# Editing a nanobody against a HIT domain-containing protein

The starting design was a 118-residue nanobody (VHH) that lay across a loop-rich surface of a HIT domain-containing protein from unclassified Chloroflexota. All structures and binding effects described here were computed, and none was measured.

Target, possibly one domain of the protein: MGLSSLRGDRAVRCRLVGSDCQICAKHRGEGPLGGELVTRIDGFWIYHAPAGKDGLASLGHLLIESDRHAPYLDNLNKTEAAALGRLRTRLAGALRAELAVEQVFAAVIGRGIAHFHEHVFARHAGTPDDVPWHLSDEAAPRADRAAVTELARRLGQRLTTT

Starting design: QVQLVESGGGLVQPGGSLRLSCVASGFTDDNWVMNWFRQAPGKEREFVAGVNRLLGLTYYADSVKGRFTVSRDDAKNTVYLQMNSLKPEDTGVYYCKRSVFLSSDSLWGQGTQVTVSS

Predicted complex (target, then binder):
């Protein structure tokens, strides 16, 4: 697919003020950002979020990243916005089907990198009641690479067979 | 070089007060979370209190609500834990843990001992 092909007039160059965009680089298989690819669907890349330096990840923390370099939520075009709405719901359902989940949250923050991404993360069943909602991901089971890879594989199958 | 240093622990009688400090250096992010945990001998590390800078929230475990207060001084890159009405069950090593909100990367301090005994 060429640089100016499908959404040409809305395409954004993959560069930030004097530096390369780290999420665009990630999509090319380059740079320091990690994560386990779930699938590419409807103009987005779906990842499981990367492990920390201890080699463990918060199980069930997903990232929806735009394929096009759209910096912020309000930069998504109509097609992308509609697809995002469906994807977050499908991902919440997939997480609930694969994990014992009390609730799924979604958040768009983006203070560090101006390339659209949305967090979709689980509050696992058994999380103590006094853990605040915004720490649900921190309280998640810490998963090794094998567990993350298997979850990503199963989520990908669900998203691509529907 | 990134570091977290806790200080302010000590020996105190029941009903007393202590203020712990957690000083962060070498960090540049502004969407951080700083949580206090404690660990009594033979027990698992447990959450005590914390602050989510991005959301502007402070929050507490039920066992410390009304007795402990988290505060911060951003100019000094410091988070404080004011501990009042201390009880023997508050005894343990207190750790600060810093992370970026919704990131698996985090860093623990080395801990400071709090002992509450008569």
């Amino acid at each position: 697919m060429g640089l100016s092909s499908l959404r040409g007039d809305r395409a954004v160059r993959c560069r930030l003020v004097g530096s390369d965009c780290q999420i665009c680089a990630k999509h090319r298989g380059e740079g320091p950002l990690g994560g386990e690819l779930v699938t590419r669907i409807d103009g987005f890349w779906i990842y499981h979020a990367p492990a920390g330096k201890d080699g463990l990840a918060s199980l069930g923390h997903l990232l929806i990243e735009s394929d096009r370099h759209a910096p912020y939520l309000d930069n998504l075009n109509k097609t992308e916005a509609a697809a995002l709405g469906r994807l977050r719901t499908r991902l919440a359902g997939a997480l609930r089907a694969e994990l014992a989940v009390e609730q799924v949250f979604a958040a768009v923050i983006g203070r560090g990198i101006a390339h659209f991404h949305e967090h979709v993360f689980a509050r696992h069943a058994g999380t103590p009641d006094d853990v605040p909602w915004h720490l649900s991901d921190e309280a998640a089971p810490r998963a090794d690479r094998a567990a993350v890879t298997e979850l990503a594989r199963r989520l990908g199958q669900r998203l691509t067979t529907t | 070089q990134v570091q977290l240093v806790e200080s302010g622990g000590g020996l105190v009688q029941p009903g007393g007060s202590l203020r712990l400090s957690c000083v962060a250096s070498g960090f540049t992010d502004d969407n951080w979370v700083m949580n206090w945990f404690r660990q009594a001998p033979g027990k698992e590390r447990e959450f005590v209190a914390g602050v989510n800078r991005l959301l502007g929230l402070t929050y507490y475990a039920d066992s410390v609500k009304g007795r402990f207060t988290v505060s911060r001084d951003d100019a000094k890159n410091t988070v404080y834990l004011q501990m009042n009405s201390l009880k023997p069950e508050d005894t343990g090593v207190y750790y600060c843990k810093r992370s970026v909100f919704l990131s698996s990367d985090s860093l623990w301090g080395q801990g400071t001992q709090v002992t509450v005994s008569s």

Numbering is sequential along each chain and follows no antibody scheme. The binder's CDR2 gathered around target His134, with Asn52 hydrogen-bonded to it and Leu55, Leu57 and Tyr59 packed against it. In CDR3, Phe101 lay against target Ile109 and His134, while Leu102 reached target His119, Phe121 and Asp137. Binder Asp30 and Lys97 formed salt bridges with target Arg111 and Glu138, respectively.

Each step was made on, and compared with, the working design, the best up to that point.

## Step 1: L55F+K97W

L55F+K97W was predicted to be severely damaging. Binder Leu55 in CDR2 had rested on target Trp133 and His134, and Lys97 in CDR3 had paired with Glu138. The variant could not be placed reliably. Added bulk or the lost charge may have been responsible.

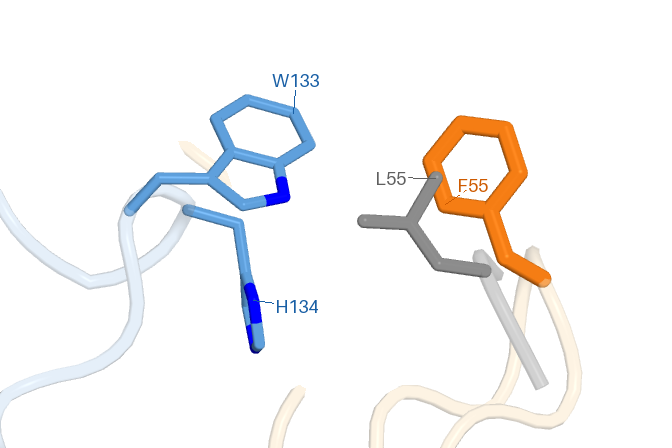
L55F beside target Trp133 and His134, with the old side chain gray, the new one orange and target residues blue. Only one of the repeated predictions is pictured each time, with dashes for its possible hydrogen bonds; only those that persist from model to model count as bonds in the text.

## Step 2: S104Y

S104Y ranked far lower. In CDR3, Ser104 had sat against target Ala51 and hydrogen-bonded to the Ser58 backbone. No dependable binding mode emerged with tyrosine, whose ring may be too large for a site so near the target's main chain.

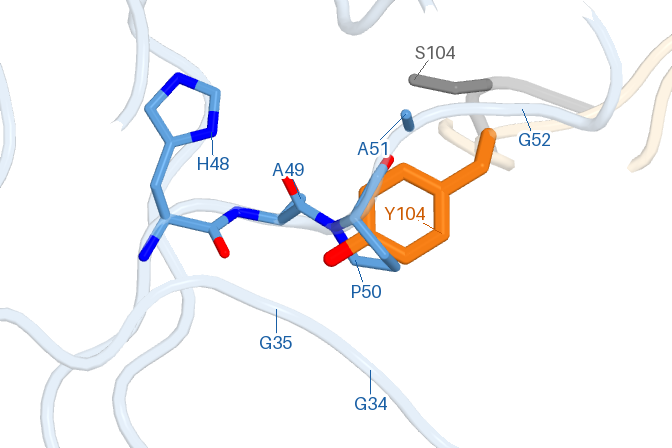
S104Y laid onto the earlier design's pose, near target Pro50, Ala51 and Gly52.

## Step 3: N52I+L54P

The CDR2 pair N52I+L54P was expected to hurt binding. Asn52 had hydrogen-bonded to target His134, and Leu54 had touched Ile109. The variant's placement was uncertain, but isoleucine's side chain cannot hydrogen-bond and proline restricts the backbone, so either could have contributed.

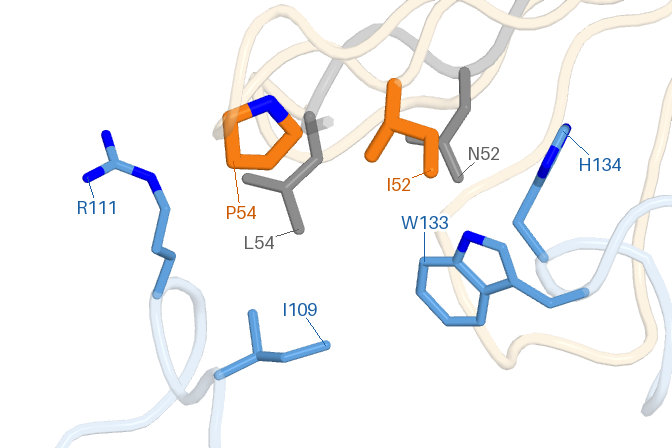
N52I+L54P with target Ile109, Arg111, Trp133 and His134.

## Step 4: N35P+S99R

N35P+S99R ranked much lower. Asn35 in CDR1 had hydrogen-bonded to target Glu138, which Ser99 in CDR3 only grazed. Arginine might have complemented that acid, but no reliable complex was obtained, and proline may have disturbed the binder's fold.

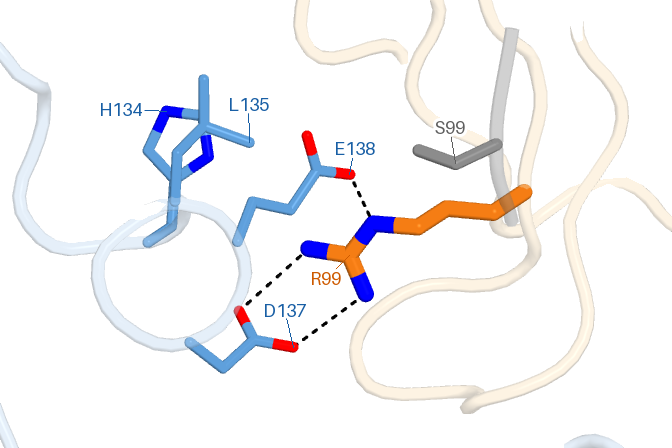
S99R near target His134, Leu135, Asp137 and Glu138.

## Step 5: L57D+D105P

L57D+D105P was expected to hurt considerably, and the variant's position was unresolved. Leu57 in CDR2 had leaned on target His134, while Asp105 in CDR3 had packed against Lys53 and hydrogen-bonded to its backbone. The cost could have come from the new charge, a stiffened CDR3 or both.

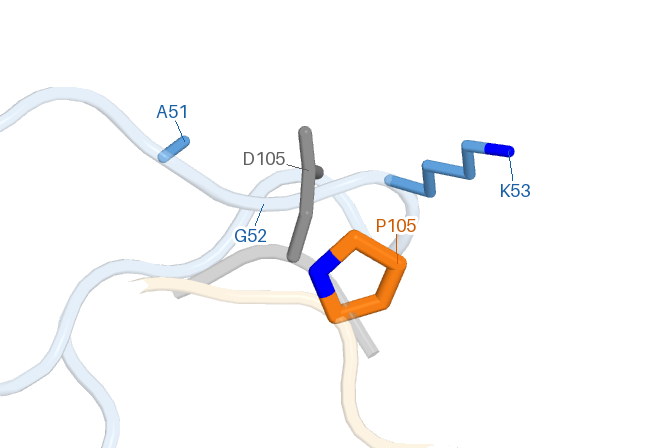
D105P beside target Ala51, Gly52 and Lys53.

## Step 6: S104L

S104L was predicted to be damaging. Leucine lacks the hydroxyl of Ser104, which had bonded to the target backbone, and it gave no trustworthy pose. Together with S104Y, this suggested limited room at this position. The starting design remained the working design.

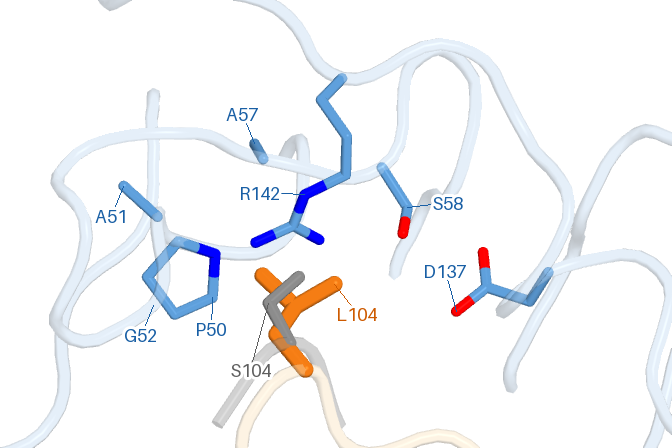
S104L among target Pro50, Ala51, Ser58 and Asp137.

## Step 7: F101W

F101W was predicted to be advantageous and was carried forward. In CDR3, tryptophan kept phenylalanine's packing on target Ile109 and His134, reached Trp133 and added a hydrogen bond to the His134 backbone. The indole offers both a broader face and an NH donor, which probably outweighed the loss of binder Leu54's contact with Ile109.

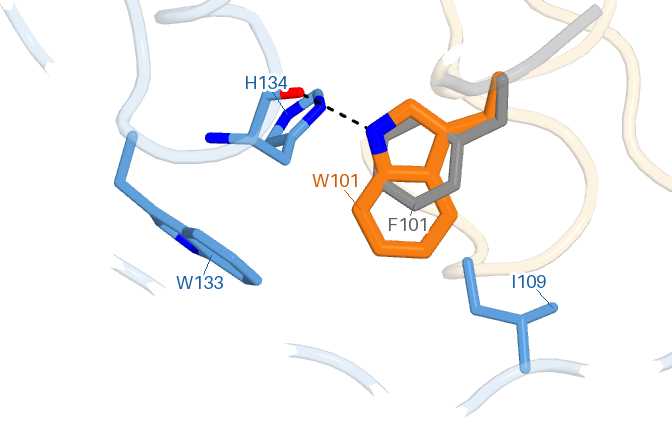
F101W against target Ile109, Trp133 and His134.

## Step 8: L57T

L57T ranked higher and joined the working design. By this stage Leu57 in CDR2 only brushed target His134, and the smaller, more polar threonine did the same. The contacts did not explain the gain.

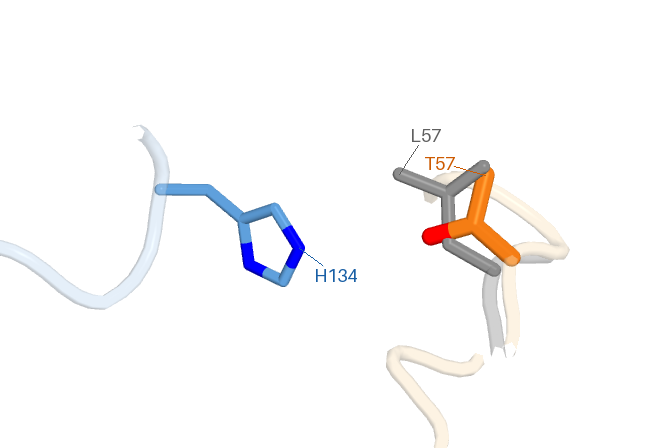
L57T beside target His134.

## Step 9: D30Q+N52L

D30Q+N52L was predicted to be highly damaging. In CDR1, neutral Gln30 gave up the salt bridge to target Arg111 and scarcely met that residue. In CDR2, Leu52 still packed on target His134 but lacked asparagine's hydrogen bond, and binder Leu55 lost its contact with the same histidine. This step alone could not separate the edits.

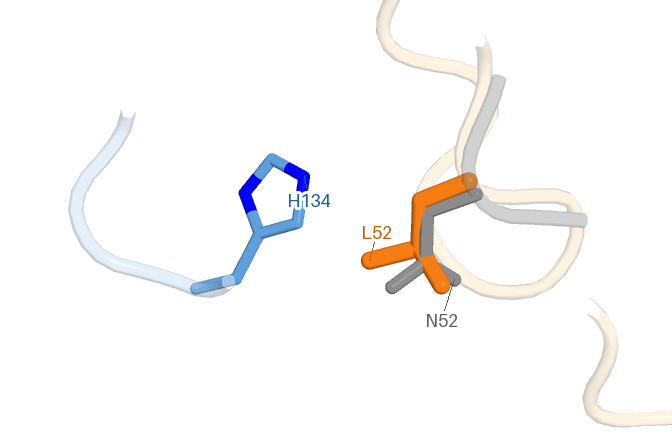
N52L, from the paired edit, beside target His134.

## Step 10: N31D

N31D ranked lower. Asn31 in CDR1 had packed on target Arg111, and aspartate kept that contact while adding a salt bridge, so the contacts alone did not account for the result. Binder Asp30 already paired with this arginine, and another adjacent acid may have cost more in repulsion and desolvation than it returned.

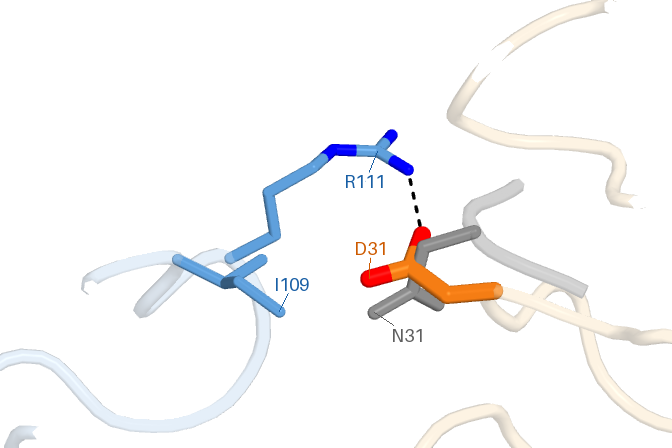
N31D near target Ile109 and Arg111.

## Step 11: N52S+Y59I

N52S+Y59I, both in CDR2, was expected to hurt greatly. The shorter Ser52 lost the hydrogen bond to target His134 and hardly reached it. Ile59 retained tyrosine's contacts with target Pro132 and His134 but not Leu135. Binder Asn31 also lost its packing on target Arg111, and framework Asp62 its hold on target Asp130, so the loosening extended beyond the edited sites.

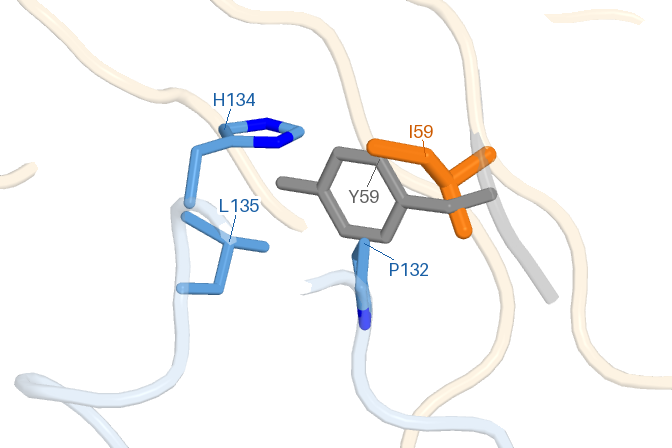
Y59I with target Pro132, His134 and Leu135.

## Step 12: N52L

On its own, N52L ranked far lower. As in step 9, packing on target His134 survived, but the hydrogen bond and binder Leu55's contact disappeared. N52L was therefore sufficient for a large penalty, leaving the effect of D30Q unknown. Asparagine's amide probably helped to seat CDR2 against the histidine.

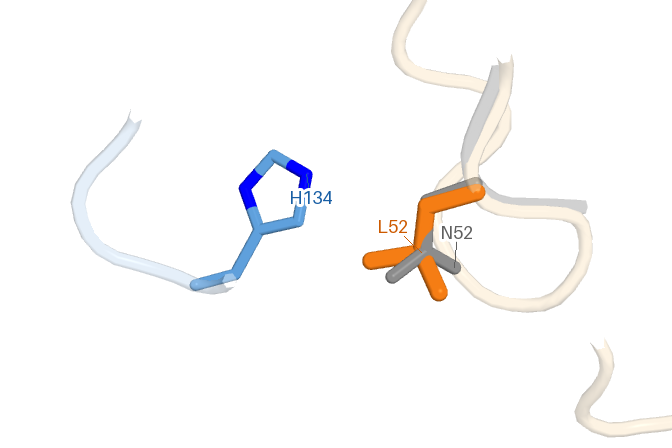
N52L alone, beside target His134.

## Step 13: L54Y+L55A

L54Y+L55A was predicted to be very damaging. These CDR2 leucines had packed on target Arg111 and His134, respectively, and neither replacement kept a stable contact. The binder shifted, bringing its framework Phe47 against target Pro128, Val131 and Ala139, while Asp30 and Asn31 left Arg111 and Asn52 lost its packing on His134. The leucines may jointly have steadied the original orientation.

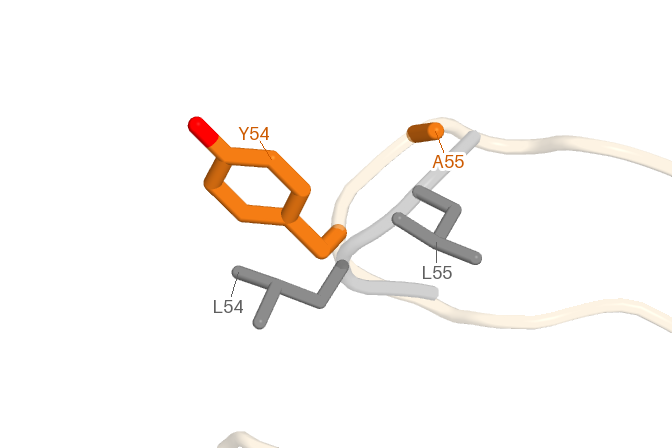
L54Y+L55A, with the old binder laid onto the new pose and no target residue close enough to draw.

## Step 14: N31T+L54E

N31T+L54E ranked much lower. Thr31 in CDR1 retained little of asparagine's contact with target Arg111, whereas Glu54 in CDR2 kept leucine's packing there and added a salt bridge. Elsewhere, binder Ser99 gained a hydrogen bond to target Glu138, Ser104 switched from the target's Pro50 backbone to that of Ser58, and Asp62 stopped packing on target Asp130. As with N31D, an extra acid at Arg111 accompanied a poorer result, although here neither edit was isolated.

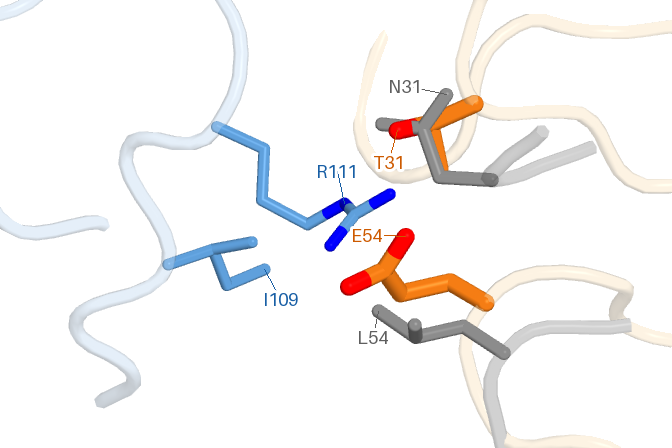
N31T+L54E near target Ile109 and Arg111.

## Step 15: S103G+L107Y

The CDR3 pair S103G+L107Y was expected to help and was retained. Leu107 had made no lasting target contact, but Tyr107 packed on target Lys53 and hydrogen-bonded to it. Tyrosine suits lysine, offering a ring for the aliphatic chain and a polar hydroxyl. Position 103 stayed clear of the target, though glycine may have eased the loop's conformation, so the gain belonged to the pair.

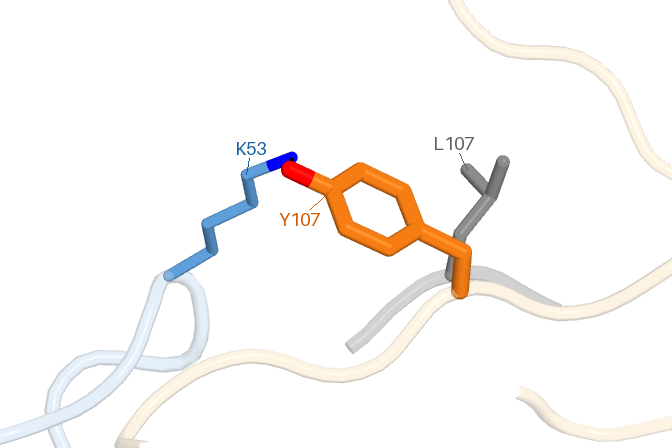
L107Y beside target Lys53.

## The final design and what the target wants

The best design carried L57T+F101W+S103G+L107Y. It ranked far higher than the start, and its interface was predicted with confidence.

Final design: QVQLVESGGGLVQPGGSLRLSCVASGFTDDNWVMNWFRQAPGKEREFVAGVNRLLGTTYYADSVKGRFTVSRDDAKNTVYLQMNSLKPEDTGVYYCKRSVWLGSDSYWGQGTQVTVSS

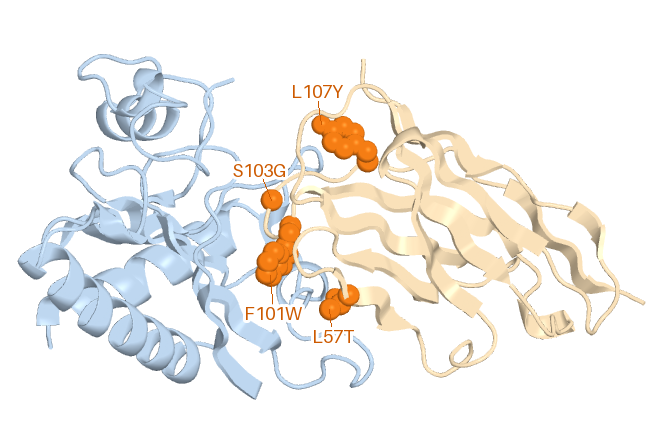
The final complex, with the target pale blue, the binder pale orange and side chains differing from the start as orange spheres.

The predictions favored an interface centered on target His134, with tryptophan at binder position 101 for packing and backbone hydrogen bonding, and asparagine at 52 for its amide. Leu55 and Tyr59 completed this patch, though both were changed only in pairs. Threonine was preferred to leucine at the peripheral position 57.

On one flank, target Arg111 was served by binder Asp30, with neutral Asn31 and Leu54 alongside. On the other, the models favored a small polar residue at 104 and, together with Gly103, a tyrosine at 107 that joined Asp105 on target Lys53. Binder Leu102, never varied, packed against target His61, His119, Phe121 and Asp137.

The predictions argued against bulk at 104, loss of the amide at 52 and further acids around target Arg111. Proline at contact positions also appeared unfavorable, although it was never tried alone.